# Substitutions in a minibinder against a bacterial acetyl esterase/lipase

Target, a bacterial acetyl esterase/lipase: MAKAEKNALYDMGGKIAASLASNPNMGLDSLRLLLEDLQSLSAEPTDVTYEEVDAGGIHAIWARPTGAAKDRVIVYTHGGGFVTNSAASHRKVAAHLAKQAGVLALVIDYRLAPENPFPAQIEDAIKVHEWLRKQGFKPEATAHAGDSAGGNLALSSALKMRELKMPLPAAIVTFSPWLDMESNGKSFQTNAESDVFIRRETSVMMAGLYVGSASRTNPLANPLHADLKGLPPLFVAVGDAEVLEDDARQIVEKARAAGVDATLEFGPGQQHVYPFMAGRSRAADTTLANAGKWLRRQLKVG

Starting minibinder, 68 residues: SDMKRWAYYPVLLEVLQEEGVPKEQISQAIYILLNVPAEDHPELFARLRSIGIPEEAIRKLAERFERI

Predicted structure:
């Protein structure tokens, strides 16, 4: 039953959609400003400090929960269709996840499309990973996490690391991953009314900006077309009211068929990236606690 | 009400690639397209010229945009 819960994310998604509808000539800079305030959905996490850093040429934000293991890190890649948002707009949700896992998070400002089309984002993630190794973080002490486009990048950067024969992270967490650059999932039809934010047409257009001249089925741009054998354990959460529900179902099914330990969690009635409501929603808090507990096991914290 | 800049994007990418425009200039051109009002073709083309987009590419863009 894909009935949408009317909560703060539902309201914000509807307002963003209405703003876009009433401003059809909105330029890219204005769109980026509109979407930058996603962090307002999250409560400020308690007992976390933040530090800006240059991570191998990539601007990033450390989130350091008090008492966290200092030798474990989540590399967090933010959502925003590869076109919008920043480490700043996602620092709170990343910190809430890190706090639940008892580890550090490094939220990275990877280059955005369309100025920097695929694979610039993957290249930046690899540079951050190399920098972390020079900082003394071991591969088995690293996890990838991301939401929407950032969930894609969390997966595709691991796929690229496998291609390069680099040691892989211990775990991957994705929230509402946006994976199919062709937007062929059936939930684009079945959840078209319940998702107040994403329309198929917008998804197809954003994918075009990201992939540029590359194929929309290139496995590094579209992980649903990738061989997933050998990837680390995967945790996927998705709202069952969102059009990306089937991207999440398909990647978990594909991962399991490839022998990957994959967990799928649904947020009942929830909109795209409902964990943004951290500290303000039972659904968000439950998923973050579950993902954090799962990560704690994968990263052997304790 | 007019979503023309977003409809222009695939055409701009195709034409500039066909004309051999360097990747860096294509990226700059896309950014310009996505921030200039869609109906202001003189301003759009002036900005494209200012970053070195060749007149042959501009002419082809103008022709293709007329069809949209």
């Amino acid at each position: 039953m894909a009935k949408a819960e009317k909560n703060a994310l539902y309201d914000m998604g509807g307002k963003i959609a209405a703003s876009l509808a009433s401003n059809p000539n909105m330029g890219l800079d204005s769109l980026r400003l509109l979407l930058e305030d996603l962090q307002s959905l999250s409560a400020e996490p308690t007992d976390v400090t933040y530090e800006e850093v240059d991570a191998g040429g990539i601007h990033a934000i450390w989130a350091r929960p008090t008492g966290a293991a200092k030798d474990r890190v989540i590399v967090y890649t933010h959502g925003g269709g590869f076109v919008t948002n920043s480490a700043a707009s996602h620092r709170k949700v990343a910190a809430h996840l890190a706090k639940q896992a008892g580890v550090l998070a490094l939220v990275i400002d990877y280059r955005l499309a369309p100025e920097n089309p695929f694979p610039a984002q993957i290249e930046d993630a690899i540079k951050v990973h190399e920098w972390l190794r020079k900082q003394g973080f071991k591969p088995e002490a690293t996890a990838h996490a991301g939401d929407s486009a950032g969930g894609n990048l969390a997966l595709s950067s691991a796929l690229k690391m496998r291609e390069l024969k680099m040691p892989l992270p211990a775990a991957i967490v994705t929230f509402s991953p946006w994976l199919d650059m062709e937007s062929n999932g059936k939930s684009f039809q079945t959840n078209a009314e319940s998702d107040v934010f994403i329309r198929r047409e917008t998804s197809v257009m954003m994918a075009g900006l990201y992939v540029g001249s590359a194929s929309r089925t290139n496995p590094l741009a579209n992980p649903l077309h990738a061989d997933l054998k050998g990837l680390p354990p995967l945790f996927v959460a998705v709202g069952d009211a969102e059009v990306l529900e089937d991207d999440a179902r398909q990647i978990v099914e594909k991962a399991r068929a490839a022998g990957v330990d994959a967990t799928l969690e649904f947020g009942p009635g929830q909109q795209h990236v409902y964990p943004f409501m951290a500290g303000r929603s039972r659904a968000a808090d439950t998923t973050l606690a579950n993902a954090g507990k799962w990560l704690r096991r994968q990263l052997k914290v304790g | 009400s007019d979503m023309k800049r977003w409809a222009y994007y695939p055409v701009l990418l195709e034409v500039l690639q066909e004309e051999g425009v360097p990747k860096e200039q294509i990226s700059q051109a896309i950014y310009i397209l996505l921030n200039v009002p869609a109906e202001d073709h003189p301003e759009l083309f002036a900005r494209l010229r200012s970053i070195g987009i060749p007149e042959e590419a501009i002419r082809k863009l103008a022709e293709r945009f007329e069809r949209i």

The site combined three stretches of the target: a loop and adjoining helix from Pro24 to Leu31, a loop carrying Pro114 and Glu115, and a region running from helical Met205, Gly208 and Leu209 out to Arg216. It offered hydrophobic side chains, exposed backbone and a few charges, which the binder faced with its first two helices.

Nothing was measured in a lab; every structure and outcome here was a computed prediction. Each candidate carried one binder substitution and was compared with its parent, the best design up to that point.

## Leu34Val

With Leu34Val in helix 2, the candidate was predicted to bind worse, and the parent was kept. Leu34 had made a backbone-to-backbone hydrogen bond with target Leu28 and rested against Leu28 and Pro114. The valine candidate could not be placed reliably on the target, so its contacts were unknown. A shorter side chain may have struggled to span those two residues, and valine's beta branch also suits helices less well.

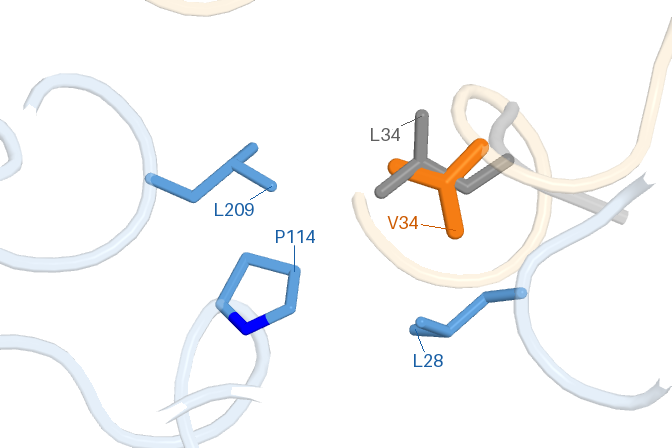
Leu34Val, with the old side chain in gray, the new one in orange, and target Leu28, Pro114 and Leu209 in blue. Here and below, any dashes link polar atoms that lie close in one sampled model; some don't hold up in repeat predictions, and the text doesn't count them.

## Trp6Tyr

Trp6Tyr in helix 1 improved the modelled interface and was carried forward. Tryptophan had lain against target Met205, whereas tyrosine reached both Met205 and Leu209. Binder Met3 also gained contact with Met205. The smaller ring may have let this end of the helix settle more closely onto the hydrophobic patch.

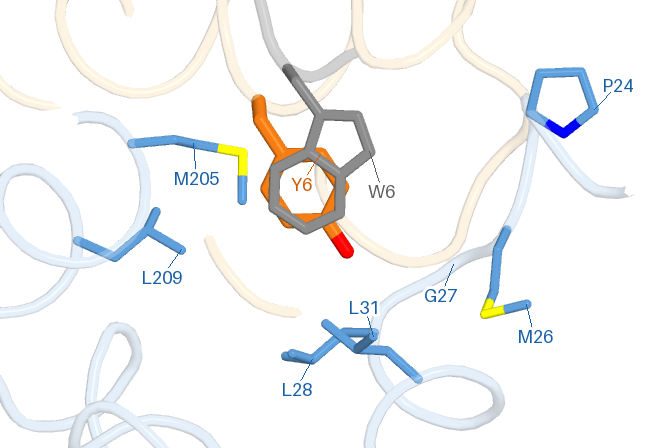
Trp6Tyr among target residues including Leu28, Leu31, Met205 and Leu209.

## Leu34Phe

The Leu34Phe candidate was predicted to bind more tightly and became the parent. Phenylalanine preserved leucine's backbone hydrogen bond to target Leu28 and its packing against Leu28 and Pro114, while extending to Leu209. Nearby, binder Ile30 picked up contact with target Glu115. The larger hydrophobic side chain plausibly filled more of the space where the three target stretches met.

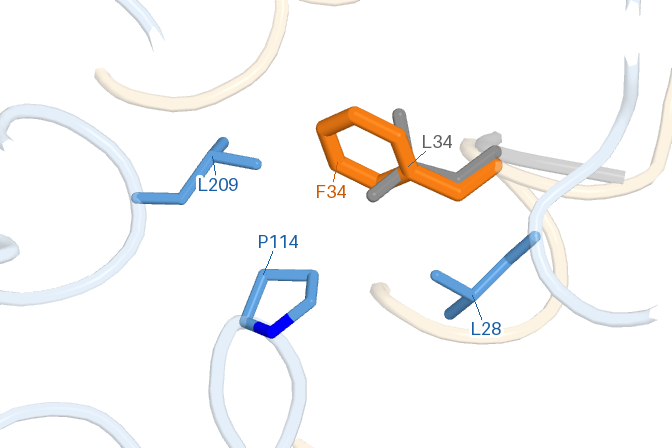
Leu34Phe beside target Leu28, Pro114 and Leu209.

## Asp2Trp

Asp2Trp, at the start of helix 1, greatly improved the modelled interface and joined Tyr6 and Phe34 in the parent. Aspartate had only grazed target Pro24 and Asn25. Tryptophan formed a backbone-to-backbone hydrogen bond with Pro24, hydrogen-bonded to the Met26 backbone, and nestled against Leu28 and Leu31.

Elsewhere, binder Tyr6 gained packing against target Gly208, as did binder Asn35 against target Asp29, while binder Leu13 lost contact with target Gly212. An indole probably suited this spot because it offers both a broad nonpolar face for the leucines and an NH for exposed backbone.

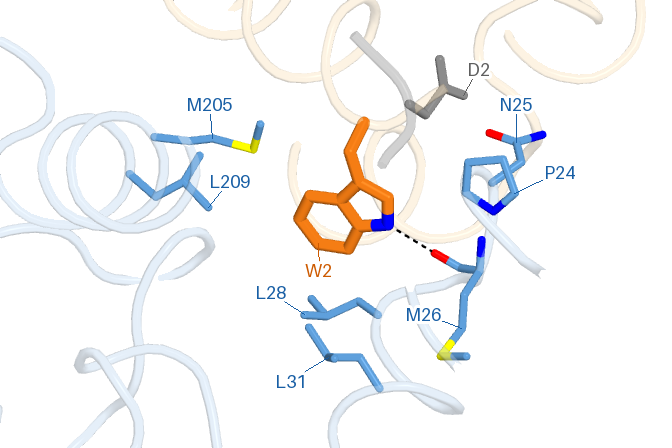
Asp2Trp with the target's Pro24, Asn25, Met26, Leu28, Leu31, Met205 and Leu209.

## Arg5Glu

Predicted binding was far weaker with Arg5Glu in helix 1, and the substitution was dropped. Arginine had hydrogen-bonded to the backbone of target Met26, but glutamate found no lasting partner. Binder Ser1 also lost its backbone hydrogen bond to target Asn25, although binder Trp2 gained contact with target Leu209. A carboxylate cannot donate a hydrogen bond to a backbone carbonyl, which likely loosened the hold on this loop.

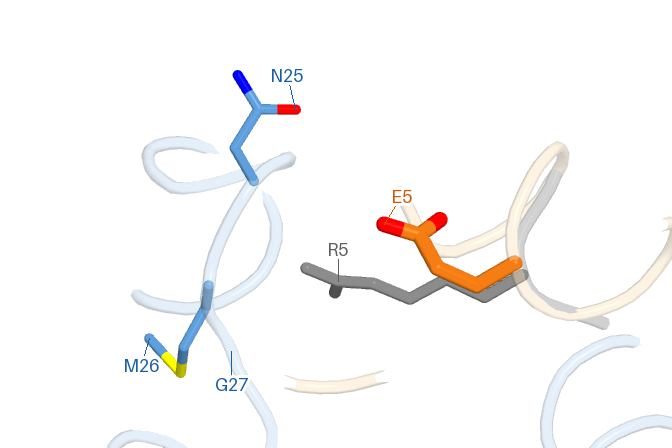
Arg5Glu next to target Asn25, Met26 and Gly27.

## Ser27Ala

Ser27Ala in helix 2 left predicted binding about the same, so the parent kept serine. Both residues sat against target Glu115, but only serine hydrogen-bonded to its backbone. That bond apparently contributed little, perhaps because water could satisfy the same groups about as well.

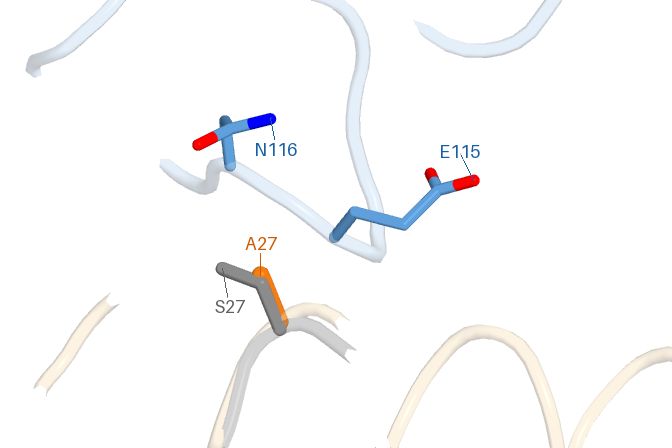
Ser27Ala alongside target Glu115 and Asn116.

## Tyr6Asp

The modelled interface deteriorated sharply with Tyr6Asp, and tyrosine was retained. In the parent, Tyr6 covered target Met205, Gly208 and Leu209 and hydrogen-bonded to Arg216. Aspartate contacted only Arg216, forming a salt bridge, and the binder adopted a different pose. The charge pair seemingly could not make up for losing an aromatic ring over the nonpolar face of the target helix.

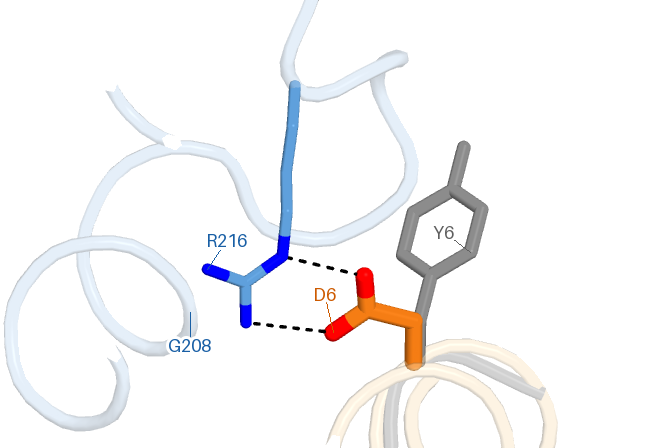
Tyr6Asp near target Gly208 and Arg216, with the old binder laid onto the new pose.

## Asn35Gly

The candidate carrying Asn35Gly in helix 2 was predicted to bind much worse and was set aside. Asparagine had fitted against target Leu28 and Asp29 and hydrogen-bonded to the backbone of both. Glycine merely brushed Gly27. Removing the amide probably cost a polar anchor at the start of the target helix, and glycine's flexibility may have added to the penalty.

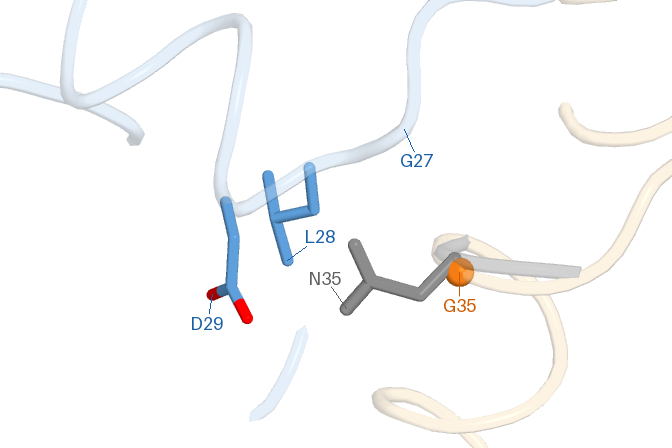
Asn35Gly facing target Gly27, Leu28 and Asp29.

## Asn35His

Asn35His made predicted binding far weaker, leaving the parent unchanged. Histidine still lay against target Leu28 and Asp29, and it hydrogen-bonded to both the backbone and side chain of Asp29, but the bond to the Leu28 backbone was gone. Binder Tyr6 lost contact with target Gly208, while binder Leu13 met target Gly212. Together with the glycine result, this suggested that the precise fit of asparagine to both backbone positions mattered more than polarity alone.

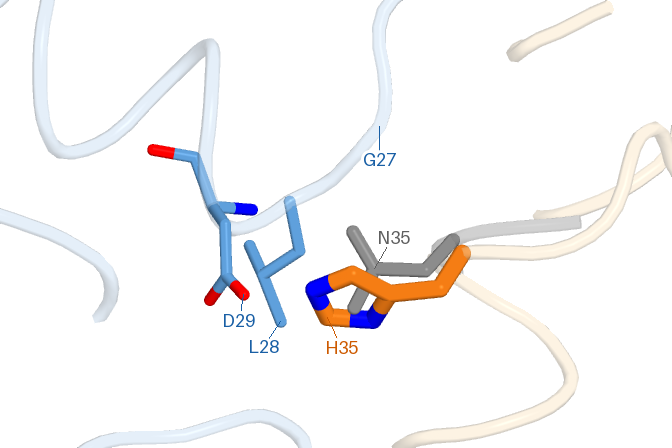
Asn35His with Gly27, Leu28 and Asp29 of the target.

## Phe34Met

The modelled interface was about as good with Phe34Met as without it, and phenylalanine stayed. Methionine held the backbone hydrogen bond to target Leu28 and the packing against Leu28 and Pro114, but did not reach Leu209. Binder Trp2 lost contact with target Leu31, and binder Leu13 gained one with target Gly212.

Reaching Leu209 from position 34 therefore appeared dispensable. The contacts did not explain why methionine matched phenylalanine when leucine, with the same partners in an earlier parent, had not.

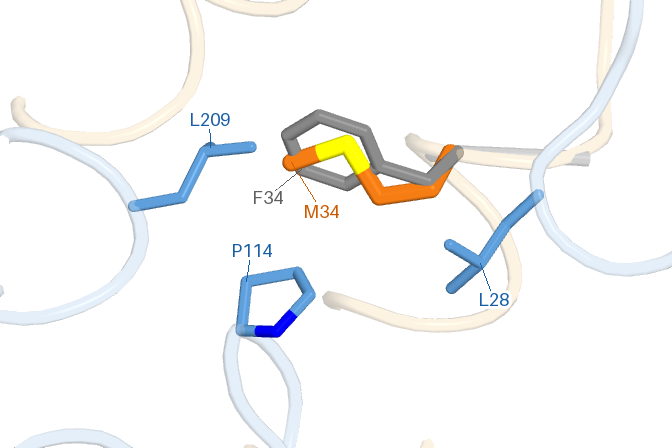
Phe34Met amid target Leu28, Pro114 and Leu209.

## Tyr9Arg

Tyr9Arg in helix 1 gave a candidate predicted to bind much more weakly, and it was not carried forward. In the parent, tyrosine leaned on target Pro114 and Leu209 and hydrogen-bonded to the Leu209 backbone. Arginine made hydrogen bonds to the backbone of both residues but packed against neither. The ring's nonpolar contact was probably the more valuable part, and a charged group may have been costly to bury there.

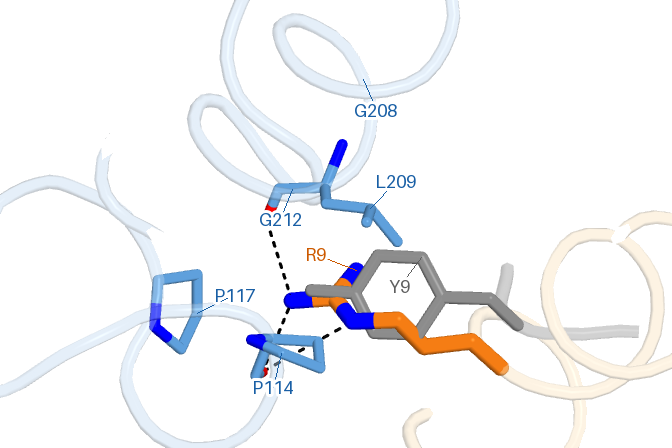
Tyr9Arg with target Pro114, Pro117, Gly208, Leu209 and Gly212.

## Arg5Met

With Arg5Met, the modelled interface deteriorated severely, so arginine remained. Methionine made only glancing contact with target Met26, where arginine had bonded to the backbone. Binder Asn35 also stopped packing against target Asp29. Since an acidic and a neutral replacement both fared badly, the likely common cause was the loss of arginine's hydrogen-bond donor or positive charge.

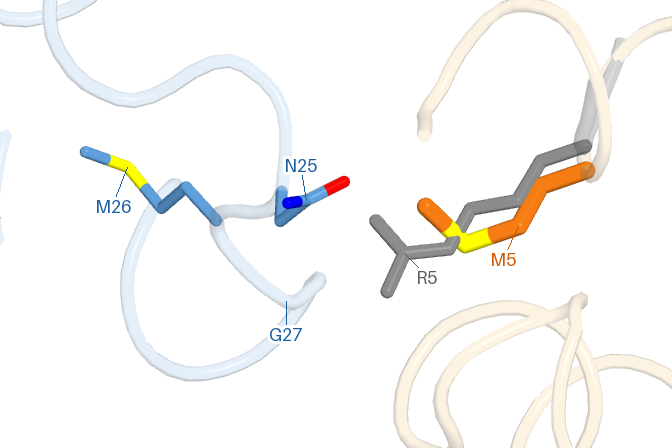
Arg5Met beside the target's Asn25, Met26 and Gly27.

## Phe34Ala

The Phe34Ala candidate was predicted to bind far worse and was discarded. Alanine retained the backbone hydrogen bond and packing with target Leu28, but fell short of Pro114 and Leu209. Binder Trp2 and Asn35 lost their packing against target Leu31 and Asp29, respectively, while binder Leu13 gained contact with target Gly212. Across the variants at position 34, the pattern suggested a need for a hydrophobic side chain long enough to bridge Leu28 and Pro114.

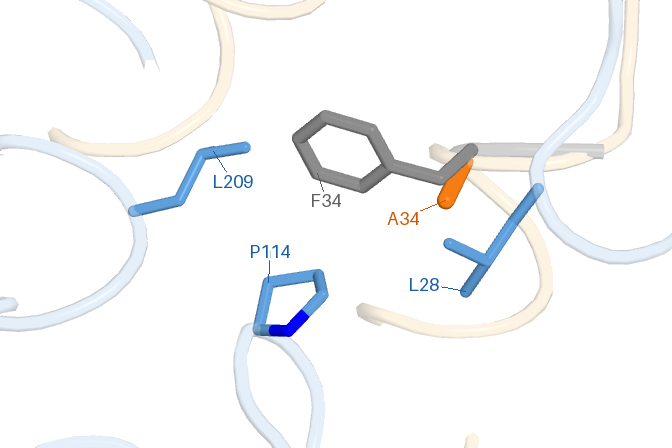
Phe34Ala shown with target Leu28, Pro114 and Leu209.

## Leu13Phe

Leu13Phe in helix 1 made no appreciable difference to predicted binding, and the parent was kept. Leucine had no consistent target contact in the parent, and phenylalanine only skimmed target Ser213. The position seemed to lie at the rim of the interface, where extra bulk had little to engage.

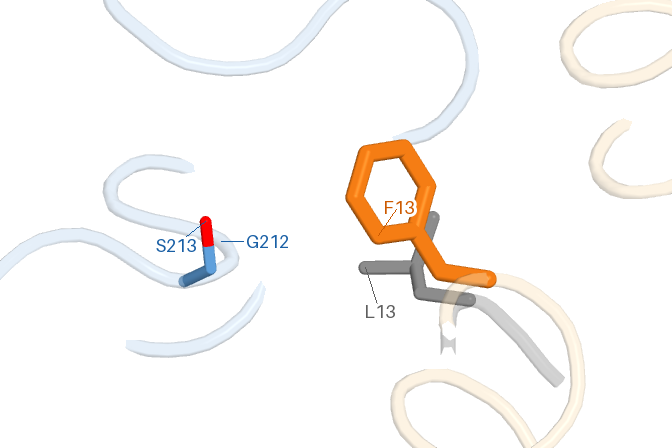
Leu13Phe near target Gly212 and Ser213.

## Asp2Trp, Trp6Tyr and Leu34Phe together

Best design overall: SWMKRYAYYPVLLEVLQEEGVPKEQISQAIYILFNVPAEDHPELFARLRSIGIPEEAIRKLAERFERI

This design carried Asp2Trp, Trp6Tyr and Leu34Phe. It was predicted to bind far more tightly than the starting minibinder, and its interface was modelled with confidence.

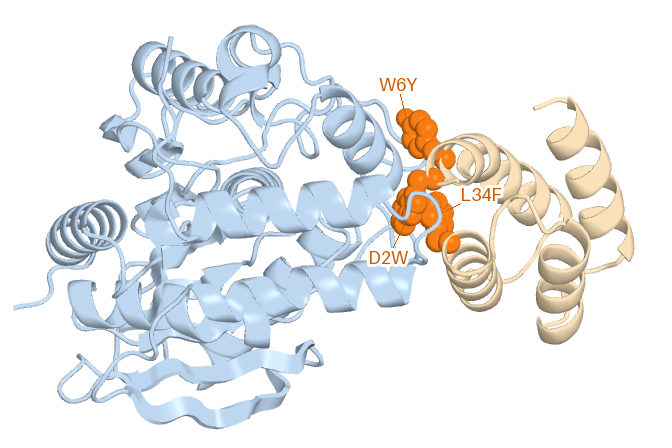
The whole final complex, with the target in pale blue, the binder in pale orange, and the side chains from Asp2Trp, Trp6Tyr and Leu34Phe as orange spheres.

The predictions favored a binder that covered the target's nonpolar surface with large side chains while hydrogen-bonding to the backbone beside it. On helix 1, that meant Trp2 against target Leu28 and Leu31, Tyr6 over target Met205 and Leu209, and Tyr9 against target Pro114 and Leu209. On helix 2, position 34 did best with phenylalanine or methionine spanning target Leu28 and Pro114. The favored polar anchors were binder Arg5, bonded to the target's Met26 backbone, and binder Asn35, bonded to the backbone of target Leu28 and Asp29.

Binder positions 13 and 27 each tolerated the substitution tried, while Ser1, Ile30 and Tyr31 made contacts but were not varied. The predictions argued against charged replacements for the tyrosines at 6 and 9, short side chains at 34, and giving up Arg5 or Asn35. They also preferred tyrosine to the bulkier tryptophan at 6, and a new salt bridge or hydrogen bond did not compensate for lost aromatic packing.